The target is an Asp23/Gls24 family envelope stress response protein.

Target sequence: MRAVPAEGLAPAAHRGVLQIGGRVVEKIAARAAREATTEVAPDTVLRAPKAGATMHHDHATVNLDVDVPYPGPVVEIARTIRQRVRADVEYLTGMPVVRVDVTVARLTRGGHGKRRVQ

Starting binder sequence: NSEENAEFLVQLIEIYMKKMGGEGFEELLEAIAEMEEIEDDQEDELTELLLDGFKEAEKIKSKEERKEFNKNLAKQLIKLLEKFKKENEKKQ

Backbone model:
């Protein structure tokens, strides 16, 4: 029987191999999502996105809860967020991201705070 | 918890050193190792400063300018750690 667990290939930790924790992925993803939403909706105050990560042997998946401006280009925003998050996490950590799930936690009306008149 | 916060910061710092250079960052790692406590909001503030530094360092093409930027970033992070150390001691 030759069952080789994914993490049992070789003890490479002594070679300076960086072990990437899920919290690193989460923080990078949340920031990337914030930057993406700011670019597409600069006039709307949104709460910071929340990110979770599931770490596997050789890849990660990311889930995001974001607020999205309303009315607005929800589909474009979601696509931009996925692209930015995947790109930033992979660039900084070298960990492949095979999936980014975006959940719209809240629709934030851009005009509900109304124009300030003073 | 505090130990997990310190481990996270070390991981992120090592990523920076690998990608951008580590000038001044050995002192930063020593400062983190000397912290008795790093609270979640303190970790968040350090993380944002370091990630801001990542974005700025990417723009620097000169090796000499990058080295100076790295040294200054490390000093900023150490100064923030010293601020947090004082804040944590007042809670004791």
């Amino acid at each position: 029987m030759r069952a080789v667990p994914a993490e049992g290939l070789a003890p490479a930790a002594h070679r300076g191999v960086l072990q990437i924790g899920g919290r690193v992925v989460e923080k990078i993803a949340a920031r990337a999502a914030r930057e993406a939403t700011t670019e597409v909706a600069p006039d709307t105050v949104l709460r910071a996105p929340k990110a979770g990560a599931t770490m596997h042997h050789d890849h990660a998946t990311v889930n995001l809860d974001v607020d999205v401006p309303y009315p607005g280009p929800v589909v474009e925003i979601a696509r931009t967020i996925r692209q930015r998050v995947r790109a930033d996490v992979e660039y900084l950590t070298g960990m492949p991201v095979v999936r980014v799930d975006v959940t719209v936690a809240r629709l934030t009306r851009g005009g509900h705070g109304k124009r300030r008149v003073q | 918890n505090s130990e997990e916060n310190a481990e996270f910061l070390v991981q992120l710092i090592e990523i920076y050193m690998k990608k951008m250079g580590g000038e001044g960052f050995e002192e930063l790692l020593e400062a983190i190792a000397e912290m008795e406590e790093i609270e979640d909001d303190q970790e968040d503030e350090l993380t944002e400063l370091l990630l801001d530094g990542f974005k700025e360092a990417e723009k620097i093409k000169s090796k000499e300018e990058r080295k100076e930027f790295n040294k200054n970033l490390a000093k900023q992070l150490i100064k923030l750690l010293e601020k947090f150390k004082k804040e944590n001691e007042k809670k004791q």

Every structure and every change in binding described here is computed rather than measured.

Is the binder substitution I15H expected to keep, gain or lose binding? It is likely to lose binding. In the starting design, I15 sits on the first helix against the target's L18 and I20. With histidine, the complex cannot be modelled reliably, perhaps because a polar ring suits these hydrophobic neighbours poorly. The starting design remains the parent, the best design so far and the basis for the next candidate.

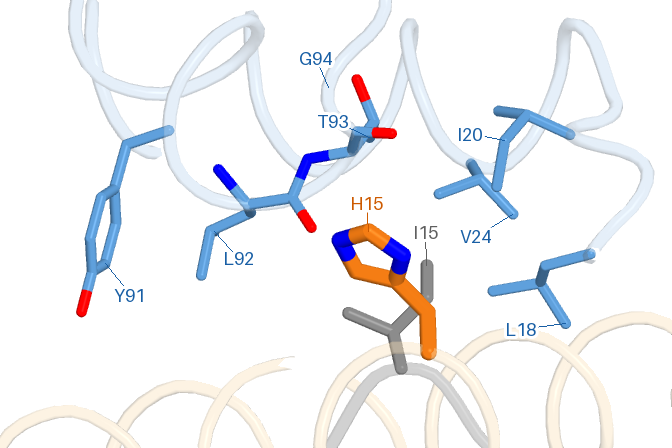
I15H laid onto the parent's pose near target L18, I20 and L92, with the old side chain gray, the new one orange and target residues blue. Each close-up shows one of several predicted models, with close polar atoms joined by dashes; only those that persist from model to model count as bonds in the text.

Is K19W deleterious to binding? Yes, it is predicted to be. The binder's K19, also on the first helix, hydrogen-bonds to the backbone of target Y91 and lies against L92. Tryptophan yields no dependable pose and is dropped. A rigid ring probably cannot copy the way lysine's flexible chain brings an amine to the backbone.

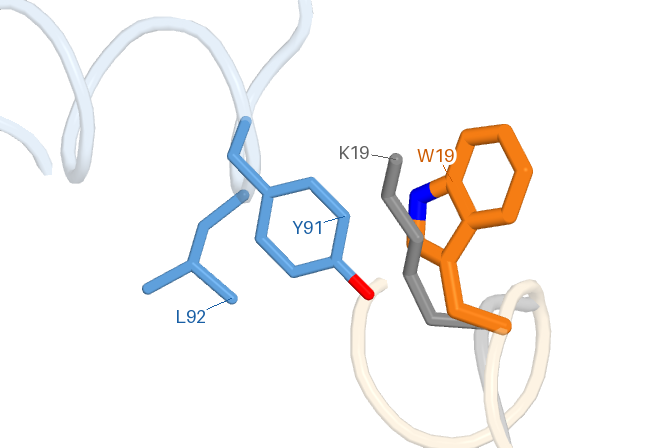
K19W laid onto the parent's pose beside target Y91 and L92.

Where does a candidate with K19E and L51V land relative to the parent? Below it in predicted binding, and without a trustworthy pose. Glutamate cannot donate lysine's hydrogen bond to target Y91, while valine shortens a third-helix side chain that rests on target R31. Either could be responsible, and neither is kept.

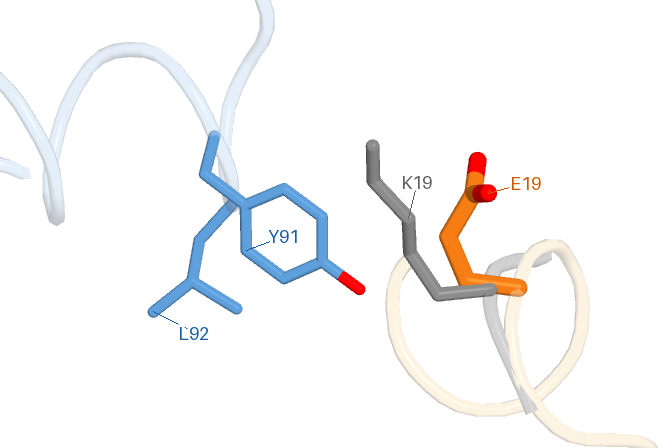
K19E laid onto the parent's pose next to target Y91 and L92.

What happens to binding with L12M and L51Y? It likely stays put. The binder's L12 only grazes target V24, and methionine grazes both V24 and I28. Tyrosine at 51 retains the contact with target R31 and reaches L92 too. As the pose shifts, binder E4 gains a backbone hydrogen bond to target R23, but those linking binder Q11 to target Q19 and binder E48 to target R31 disappear. Gains and losses may cancel, and the parent stays.

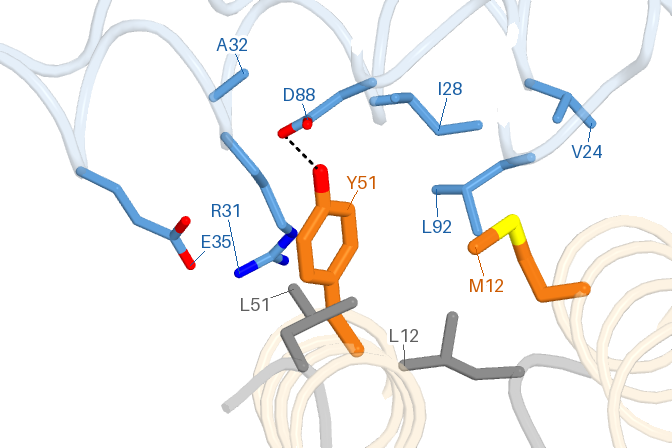
L51Y and L12M with target V24, I28, R31 and L92.

Do K19L and K55A disrupt association with the target? Yes, association is predicted to weaken, and the binder's placement becomes uncertain. Leucine cannot make the side-chain hydrogen bond to target Y91, and alanine cannot form K55's salt bridges to target E35 and D88. Their effects cannot be separated, and both are discarded.

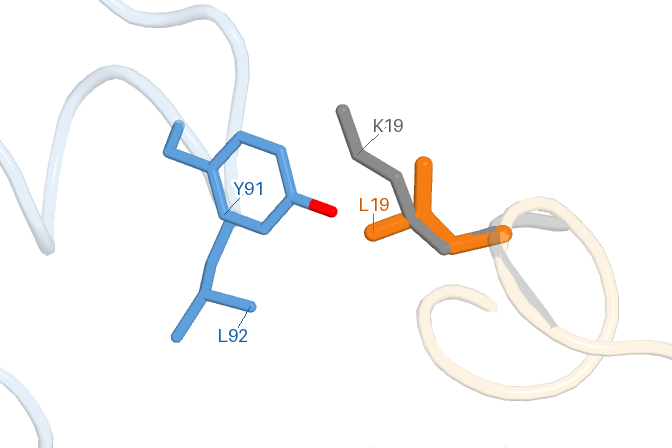
K19L laid onto the parent's pose by target Y91 and L92.

Should E14L keep, gain or lose binding? It is likely to keep it. Glutamate and leucine both lean on target L18 from the first helix, so this contact seems not to depend on charge. With no clear benefit, the parent retains E14.

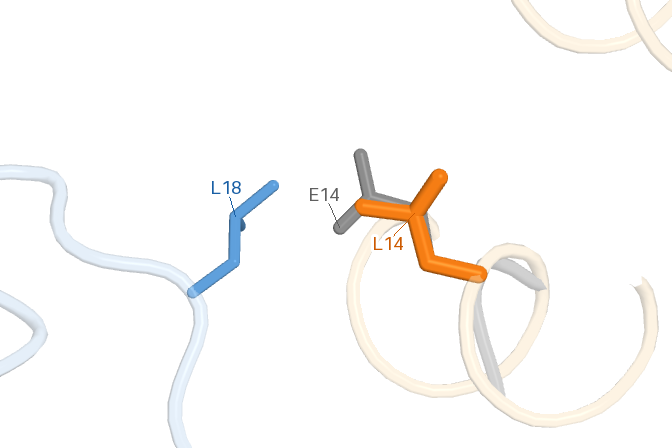
E14L beside target L18, with the old binder laid onto the new pose.

Is F8E harmful to binding? No, it is predicted to be highly advantageous. On the first helix, F8 lies against target R23, V24 and K27. Glutamate still touches R23 and V24 and adds a salt bridge to R23, so an acid plausibly suits this basic patch better than a ring does.

The pose also moves, settling binder L12 against target V24 and I28, and binder I15 against target L92. That closer fit may contribute, although binder N5 and E43 lose their bonds to target R23, and binder Q11 its bond to target Q19. This candidate becomes the parent.

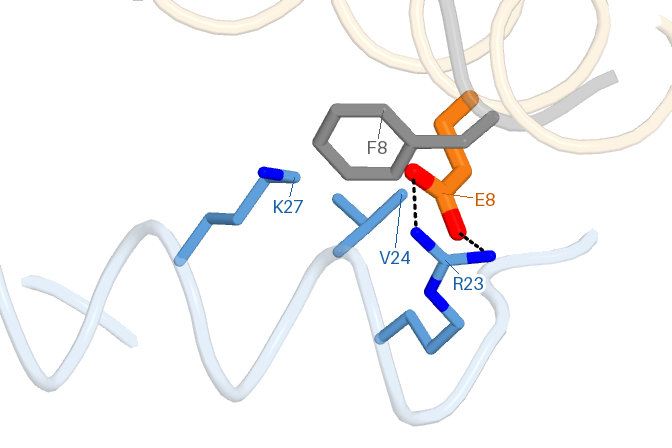
F8E among target R23, V24 and K27.

Where does the combination of L12F and D40E stand against the new parent? Above it in predicted binding. Phenylalanine keeps leucine's contacts with target V24 and I28 and extends to K27. On the third helix, D40 has no lasting contact, while the longer glutamate just brushes target R23. In the shifted pose, binder E8 gains a salt bridge to target K27, and binder E48 loses its backbone hydrogen bond to target R31. Fuller hydrophobic packing may help, but neither substitution can be credited alone. Both carry forward.

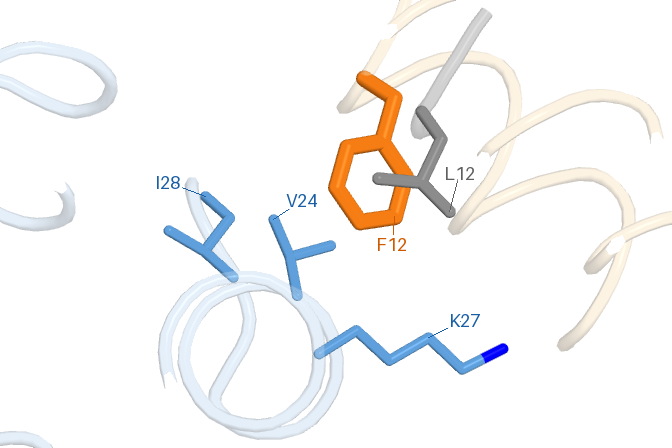
L12F against target V24, K27 and I28.

What does F12Y do to binding? It likely goes down sharply. Tyrosine touches the same target residues, V24, K27 and I28, but the salt bridge from binder E8 to K27 is lost. The added hydroxyl may be costly to bury here, or may disturb that charge pair. The parent keeps F12.

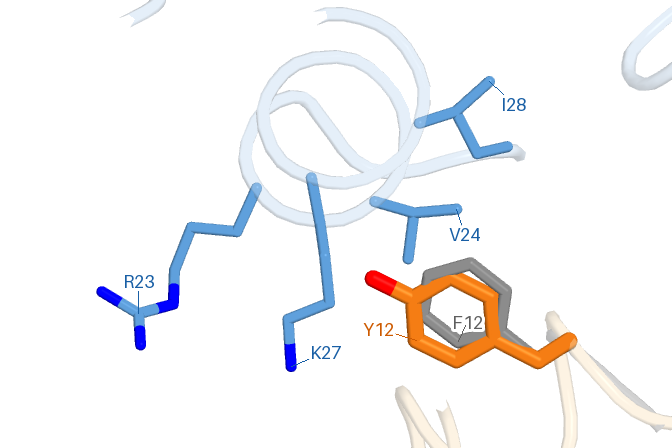
F12Y near target R23, V24, K27 and I28, with the old binder laid onto the new pose.

Does L51D disrupt association? Yes, severely, according to the prediction. Aspartate stays against target R31 and even forms a salt bridge with it, while binder Q11 regains its hydrogen bond to the backbone of target Q19. These gains do not explain the result. Possibly leucine covers the hydrocarbon part of the arginine, and placing a charge there costs more in lost hydration than the bridge repays. L51 stays.

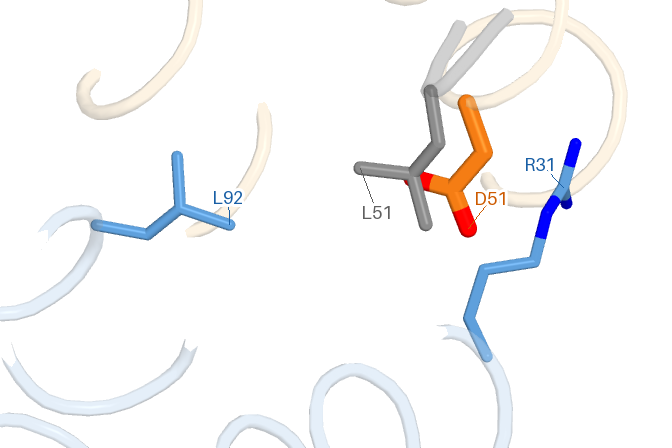
L51D with target R31 and L92.

Is F54I expected to keep, gain or lose binding? It is likely to gain. In the parent, F54 on the third helix touches target Y91 and L92, whereas isoleucine touches only L92. The contacts alone do not account for the improvement, though a smaller hydrophobic side chain may fit more comfortably. This candidate is the new parent.

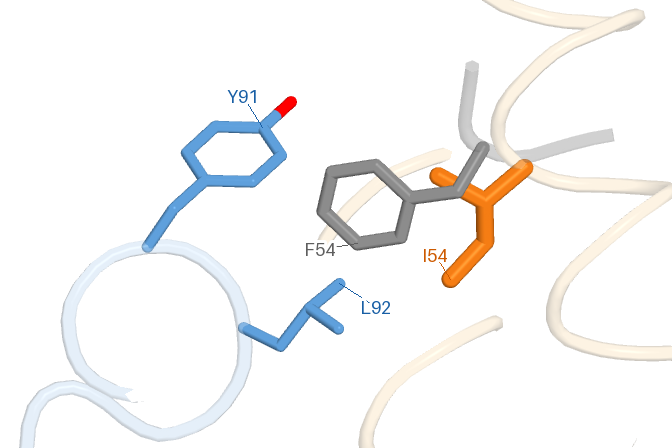
F54I beside target Y91 and L92.

Is I15K deleterious to binding? Yes, it is predicted to be very damaging. The binder's I15 now nestles against target I20 and L92, and lysine leaves no credible pose. Together with the histidine result, this suggests that the site needs a nonpolar side chain. I15 is retained.

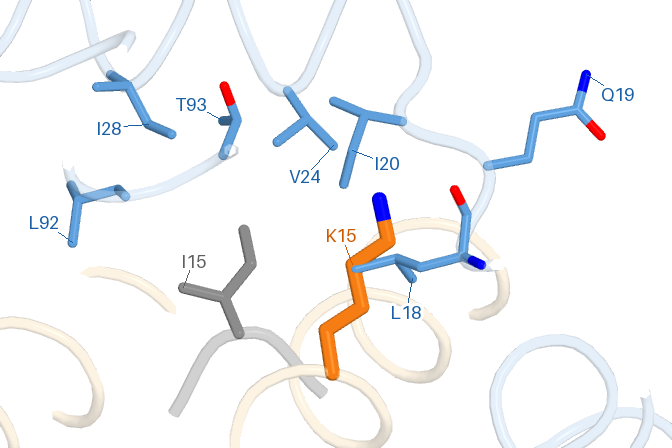
I15K laid onto the parent's pose near target L18, I20, V24 and L92.

Where does E7L land relative to the parent? Far below it in predicted binding, so it is set aside. Neither glutamate nor leucine at this first-helix position makes a persistent contact with the target, and the contacts leave the loss unexplained.

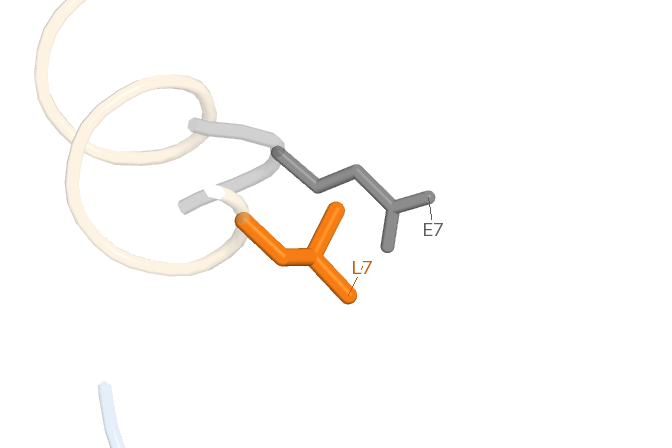
E7L, with no target residue close enough to be drawn.

How does binding respond to A6Q and M35V? It likely stays about the same. Binder position 6 is on the first helix and position 35 is in a loop, and neither engages the target consistently before or after. The pose shifts, but the parent is unchanged.

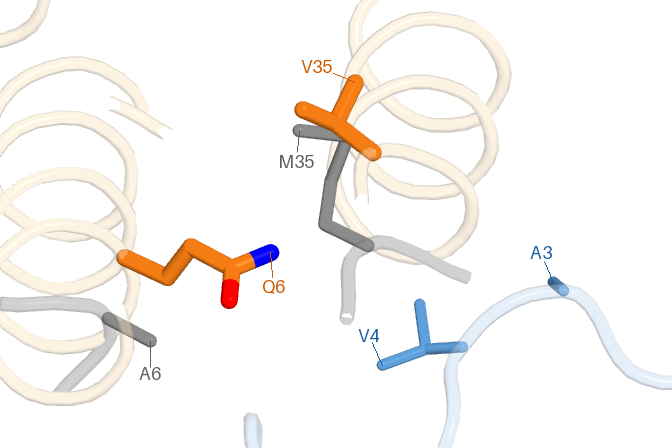
A6Q and M35V, shown with target A3 and V4.

Does D41K disrupt association? No, association is predicted to be essentially unaffected, despite a shift in pose. Neither side chain at this third-helix position holds a contact with the target, which may be why reversing the charge is tolerated. The parent keeps D41.

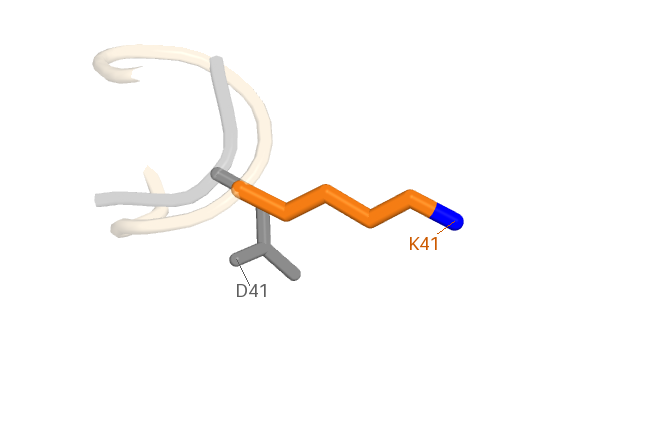
D41K, with no target residue near enough to be shown.

Should E8N with E14D keep, gain or lose binding? The pair is likely to lose binding. Asparagine at 8 still touches target V24 but gives up the salt bridges to R23 and K27. The shorter aspartate at 14 loses glutamate's contact with target L18 and its hydrogen bond to the backbone of target A13, and the pose shifts. Either loss could matter, and neither substitution is adopted.

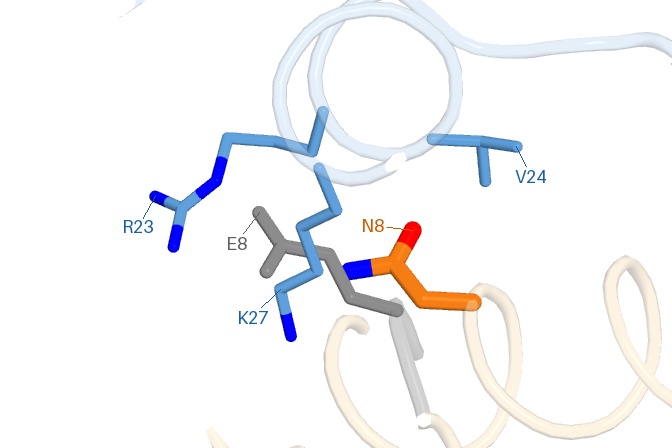
E8N near target R23, V24 and K27.

The best design overall carries F8E, L12F, D40E and F54I. It is predicted to bind far better than the starting design, with a confidently modelled interface.

Final binder sequence: NSEENAEELVQFIEIYMKKMGGEGFEELLEAIAEMEEIEEDQEDELTELLLDGIKEAEKIKSKEERKEFNKNLAKQLIKLLEKFKKENEKKQ

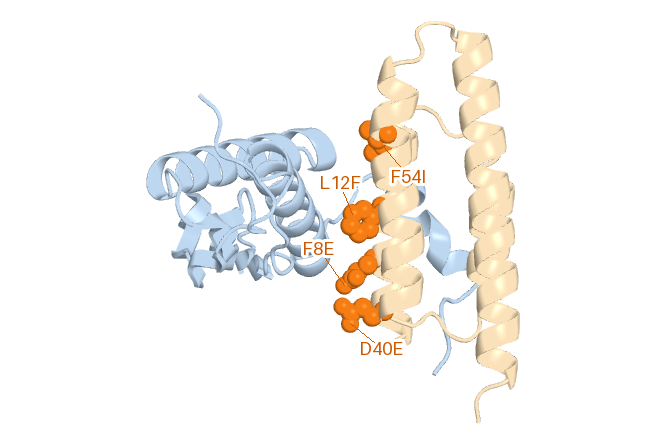
The whole final complex, with the target pale blue, the binder pale orange and the side chains that differ from the start as orange spheres.

For this target, the predictions favor acidic side chains facing its basic helix. Binder E8 pairs with target R23 and K27, and has the clearest individual support. In the final model, binder E40 also pairs with target R23, binder E43 and D44 with target K27, binder E48 with target R31 and R34, and binder D52 with target R31.

Beside these charges, the predictions favor nonpolar binder residues: phenylalanine at 12 over target V24 and I28, isoleucine at 15 against target I20 and L92, leucine at 51 along target R31, and isoleucine at 54 on target L92. Lysine at 19 appears worth keeping for its hydrogen bond to the backbone of target Y91, since every candidate that replaces it fares worse in the models.

The predictions argue against a hydroxyl on the ring at 12, polar or charged residues at 15, leucine at 7 despite its lack of contacts, and aspartate at 51 even though it forms a salt bridge.